A binder for this site on the Plasmodium DNA/RNA-binding protein Alba-like domain-containing protein faces a mixed chemical problem. Aromatic and aliphatic side chains lie among charged and polar ones, so it must cover nonpolar surface without leaving polar groups cut off from both water and partners.

Target sequence: MNQKTSYKLLLDTKPSKIQNHVNDCLEKMIMGEVEIIARNYAIPKAFSVLEVLKTKVPDLNYSIKYNNLEATGPDRRQLLEINISVSFKK

Starting minibinder, 75 residues: MNEKEKEAAKRIIRDFVIMEQYAKATGYLSGEELKEILEWLIKILVEDDKPGEDDPKKLAKELYSIYRELVKELN

Folding the sequences together gives this model.
């Protein structure tokens, strides 16, 4: 059976530098696929990280998926989650 | 913003607009929630431009203008 492990980077809304997330992605991408995961208010961070990765890696292999998650708390029934998968091509 | 920075910001904002269309079509986020996420996106983009920046309010206004243009283009 193929054992493909992927590193998951969960982004949140706490202050952070986009460059640090990009560097983490590049480092982990050496070992395989990286999944950038963000929900609702953290989604803009994921888009920023992806854009910088696209600039730094000319033939970046990436895909974007949206998932619906059940919200926590009585006011929210759903959360929007983005999963951006990135890897080096070949 | 120079043209290179403007193009990068435009690509990021385009990703947001596409996500916004998905969220509206599926009903997953309210208009108010999408507005709040857009405000967060604009803050991030303004902060990334700070070292050589013009007035932050002027930059934010320009980014919102790009957003509105993209909404028209993609609708």

The structures and binding outcomes here are all computed predictions, with no measurements behind them.

At the start, the binder's first helix lies against target F47, E51, Y66 and L80, the following loop reaches target N68 and L80, and the second helix meets target T13, N40, Y41 and P44. Each step edits one binder residue in the running best, initially the starting design, and is compared with it.

Q: What does E33W do in the second helix?

A: Predicted affinity falls, and the starting design stays. The glutamate only grazes target Y41. The tryptophan variant cannot be placed reliably on the target, so contacts cannot explain the loss.

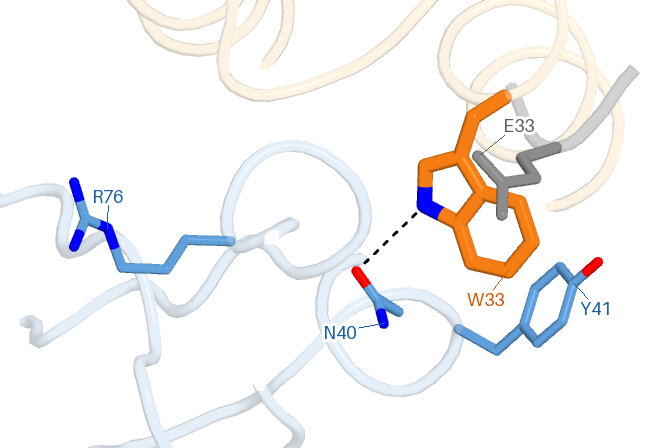
E33W near target N40, Y41 and R76, with the old side chain gray, the new one orange and target residues blue. Here and below, any dashes link polar atoms that lie close in one sampled model; the text counts only contacts that most of the models share.

Q: How does A8L fare in the first helix?

A: Predicted affinity rises sharply, and L8 joins the running best. Alanine hardly reaches target E51, whereas leucine rests against both E51 and V52, probably covering nonpolar surface that a methyl group leaves open. Nearby, binder R11 gains hydrogen bonds to target T55 and the E51 backbone, and binder D15 gains contact with target E51.

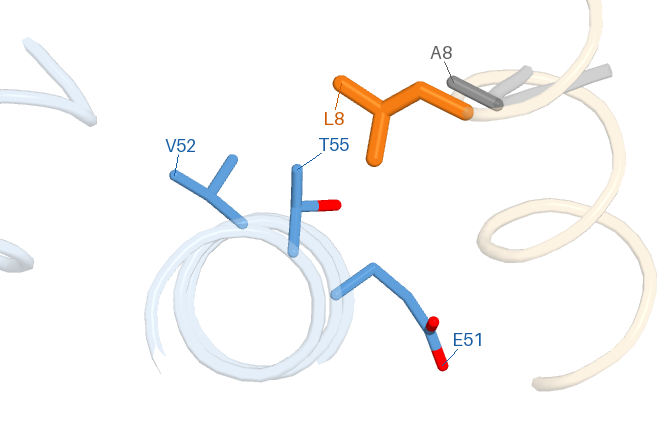
A8L beside target E51, V52 and T55.

Q: What follows from adding a hydroxyl with F16Y?

A: Predicted affinity is about the same, so F16 stays. Either ring in this first-helix position lies against target F47, suggesting that the hydroxyl is tolerated but adds little. Binder I44 loses contact with target P44 at no evident cost.

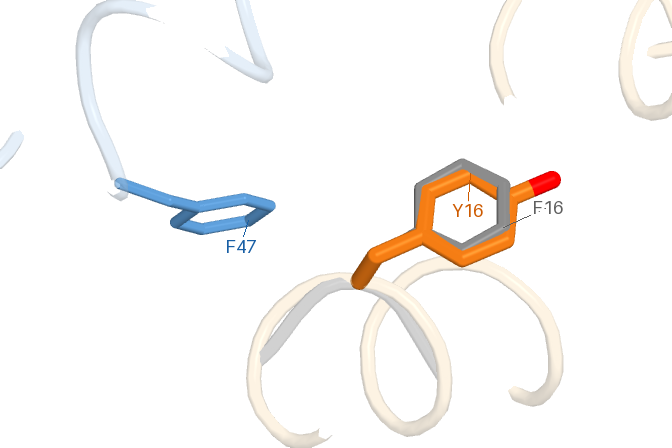
F16Y beside target F47.

Q: What is the effect of D48H in the second helix?

A: The predicted effect is neutral, and D48 is retained. Aspartate and histidine both touch target I18, so that contact does not appear to need a negative charge.

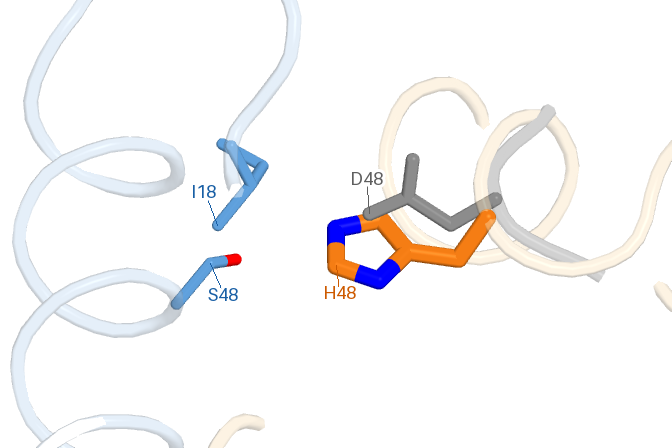
D48H near target I18 and S48.

Q: How does the design respond to M19G in the first helix?

A: It is predicted to bind far more weakly, and the edit is dropped. Methionine spans a hydrophobic patch of target I43, F47, Y66 and L80. The variant has no dependable modelled pose, but glycine presumably leaves that patch uncovered and may loosen the helix.

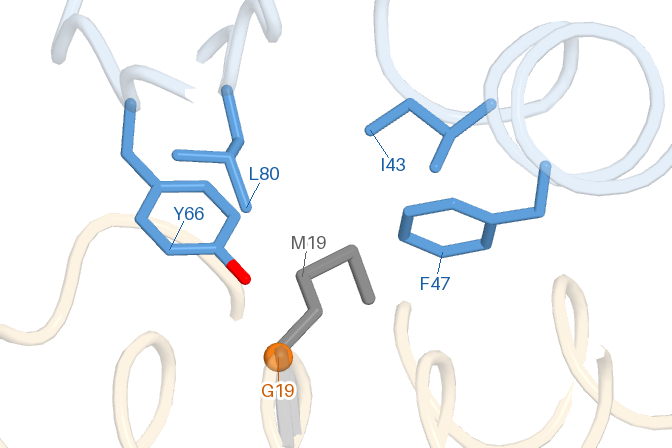
M19G laid onto the earlier design's pose, with target I43, F47, Y66 and L80.

Q: What happens with L8F?

A: Predicted affinity decreases, so leucine remains. Phenylalanine meets the same target residues, E51 and V52. Elsewhere, binder E33 gains contact with target R77 and binder W40 hydrogen-bonds to the backbone of target Y41, while binder I44 leaves target P44. Leucine may fit between an alanine that is too short and a ring that is too bulky.

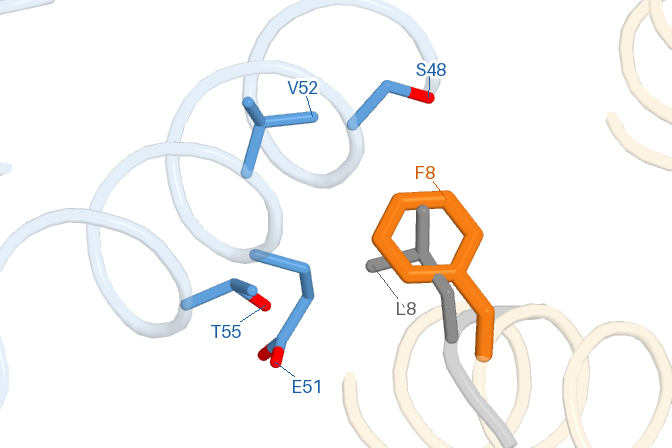
L8F among target S48, E51, V52 and T55.

Q: How does L41Y fare in the second helix?

A: The predicted effect is negative, and L41 stays. Both side chains sit against target P44, but with tyrosine, binder I44 loses its contact with that proline. The larger, more polar side chain may disturb the local fit.

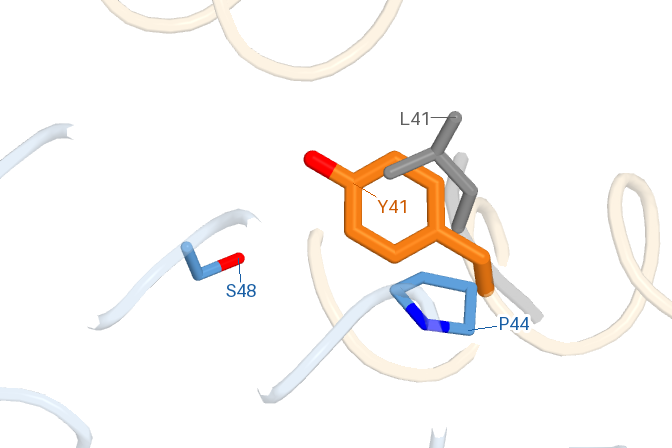
L41Y beside target P44 and S48.

Q: What does E36Y do on the same helix?

A: Predicted affinity holds about level, and the edit is not kept. Glutamate both touches and hydrogen-bonds to target Y41, while tyrosine keeps only the packing. Either the bond contributes little or the ring makes up for it.

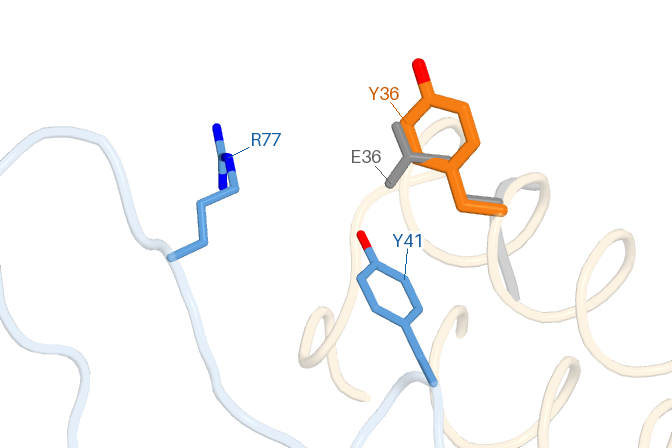
E36Y near target Y41 and R77.

Q: What comes of F16M?

A: The variant is predicted to bind more weakly and is set aside. Methionine keeps the contact with target F47 and adds target P44. Since tyrosine is tolerated here, a flat aromatic face probably suits target F47 better than a flexible chain does.

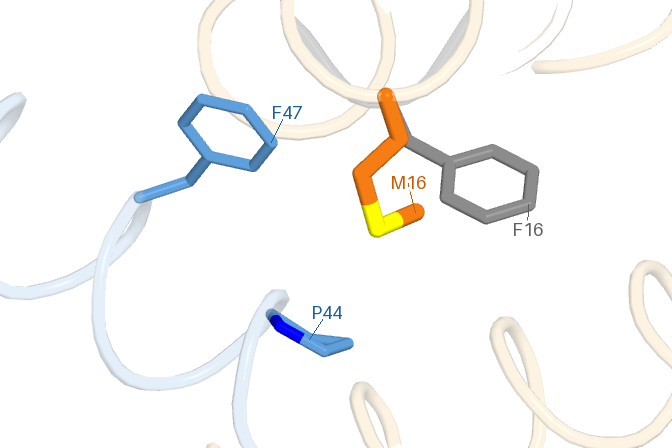
F16M beside target P44 and F47.

Q: What is the effect of D15Y in the first helix?

A: Predicted affinity falls steeply, so D15 remains. Aspartate lies against target F47 and E51, despite sharing the glutamate's negative charge. Tyrosine removes that repulsion but may be too large, a tentative reading because the variant's placement is uncertain.

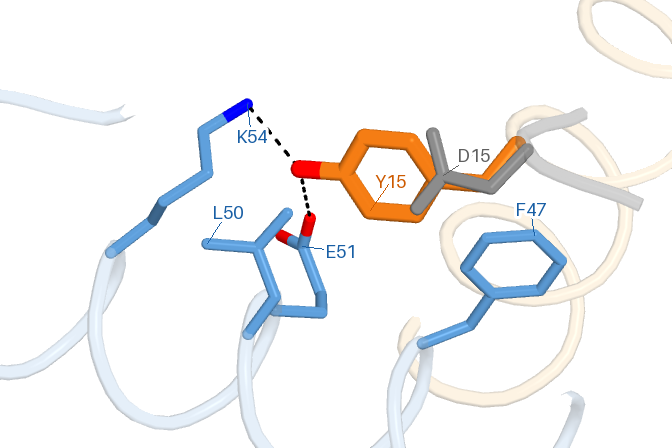
D15Y with target F47, L50, E51 and K54.

Q: How does the design respond to M19E?

A: The predicted effect is strongly negative, and methionine stays. No reliable pose emerges. Glutamate has a similar reach, but replacing methionine among target I43, F47, Y66 and L80 would probably bury a charge without a partner.

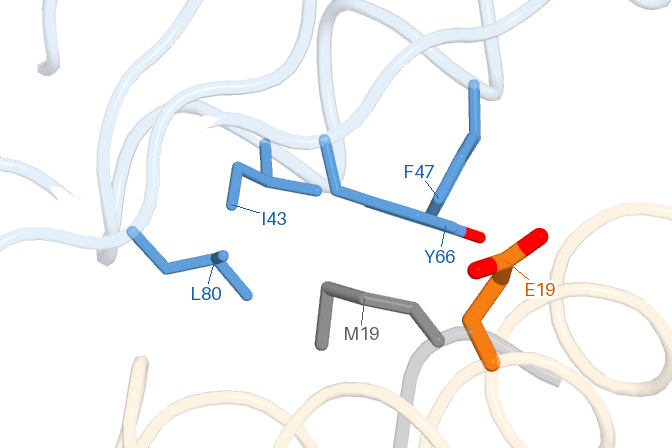
M19E laid onto the earlier design's pose, with target I43, F47, Y66 and L80.

Q: What happens with F16L?

A: Predicted affinity decreases greatly, and F16 is retained. Like methionine, leucine touches target P44 as well as F47, and here binder D15 also loses contact with target E51. Both nonaromatic replacements fare poorly, which suggests that hydrophobicity alone cannot replace the ring.

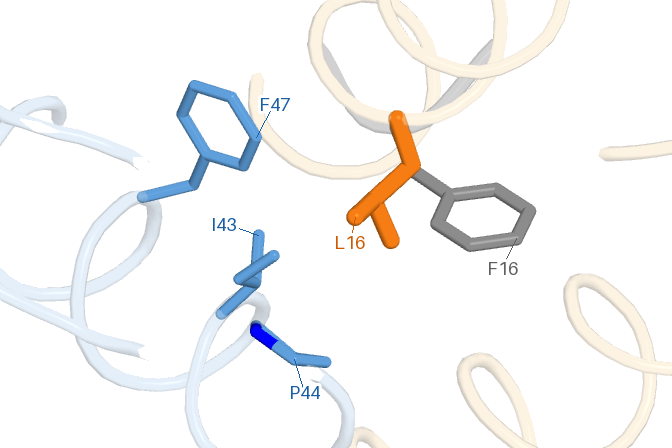
F16L near target I43, P44 and F47.

Q: What does I18V do in the binder's first helix?

A: Predicted affinity is essentially unchanged, as is the running best. Isoleucine and valine each only brush target Y66, so removing one carbon probably alters little.

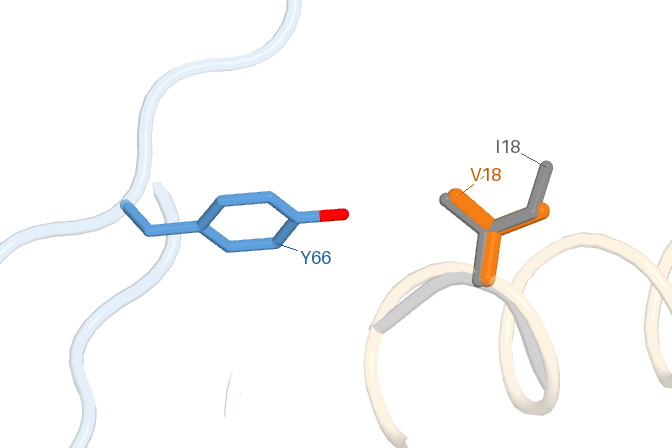
I18V near target Y66.

Q: How does K50F fare in the loop after the second helix?

A: The variant is predicted to bind more tightly and becomes the running best. Neither side chain keeps a lasting contact with the target. However, binder D48 gains a salt bridge to target K45 and a hydrogen bond to the backbone of target S16, and binder D49 gains a hydrogen bond to target S48. The benefit seems indirect, perhaps arising from a shift in the loop.

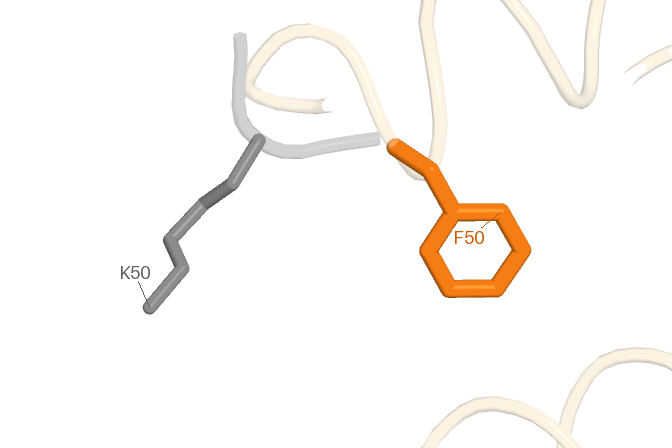
K50F with the old binder laid onto the new pose and no target residue close enough to draw.

Q: What comes of M19I?

A: Predicted affinity falls a long way, and M19 stays. Isoleucine retains methionine's contacts with target F47, Y66 and L80 and adds I43, while binder D48 loses its bond to the backbone of target S16. These contacts hardly explain so large a loss. The patch may need a long, unbranched nonpolar chain.

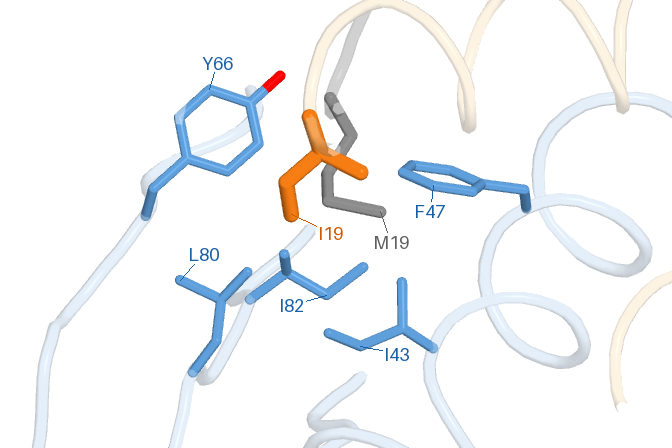
M19I among target I43, F47, Y66, L80 and I82.

Q: What is the effect of Y28V in the loop after the first helix?

A: Predicted affinity increases, and V28 is carried forward. Valine keeps tyrosine's contacts with target N68 and L80 and adds Q78. Binder Y22 gains packing against target N68 and L80 and a hydrogen bond to N68, perhaps because its smaller neighbour makes room. The gain comes even though binder D48 loses its bonds to target S16 and K45.

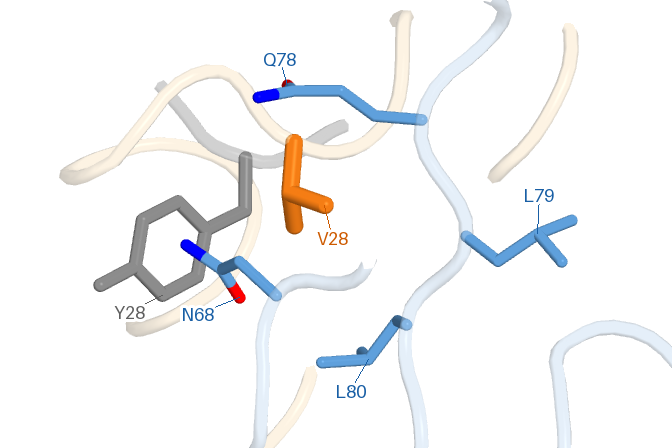
Y28V beside target N68, Q78, L79 and L80.

Q: What follows from D48N?

A: Predicted affinity scarcely moves, so aspartate remains. Asparagine still touches target I18, but lacks aspartate's hydrogen bond to that residue's backbone and its contact with target K17. As with histidine, the charge appears dispensable.

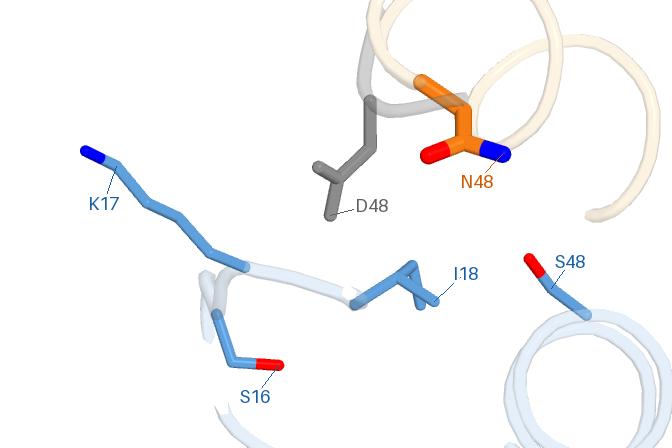
D48N near target S16, K17, I18 and S48.

Q: How does the design respond to D15P?

A: It is predicted to bind much more weakly, and the edit is dropped. Proline keeps the contact with target F47 but loses E51. Binder T26 loses a hydrogen bond to target N68, and binder R11 is no longer near the like charge of target K54. Lacking a backbone NH, proline probably distorts the first helix enough to outweigh any relief from repulsion.

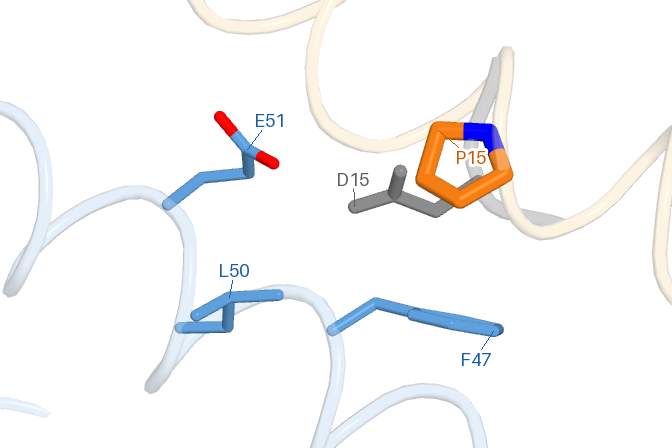
D15P with target F47, L50 and E51.

The best design in the series is A8L+K50F+Y28V, predicted to bind far more tightly than the start.

Final sequence: MNEKEKELAKRIIRDFVIMEQYAKATGVLSGEELKEILEWLIKILVEDDFPGEDDPKKLAKELYSIYRELVKELN

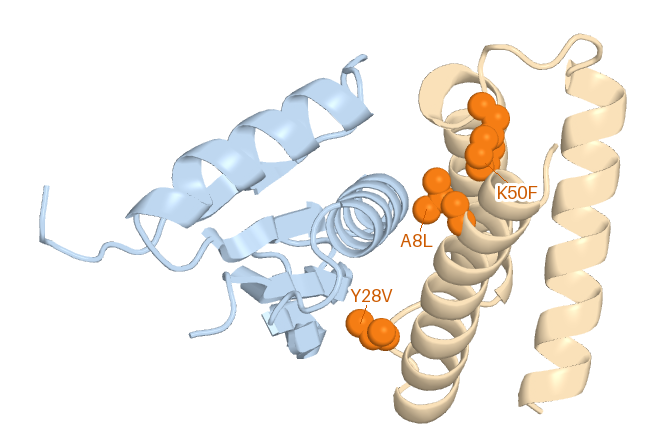
The final complex, with the target pale blue, the binder pale orange and the side chains changed by A8L+K50F+Y28V as orange spheres.

For this target, the predictions favor closely fitted side chains along the binder's first helix: leucine at 8 against target E51 and V52, an aromatic ring at 16 against target F47, and methionine at 19 across target F47, Y66 and L80. They also favor aspartate at 15 over tyrosine or proline, valine at 28 with binder Y22 bonding to target N68, and leucine at 41 against target P44. Phenylalanine at 50 seems to help indirectly, while binder positions 18, 36 and 48 tolerate the replacements tried. The predictions argue against alanine or phenylalanine at 8, aliphatic chains at 16, a missing, charged or branched side chain at 19, tryptophan at 33 and tyrosine at 41.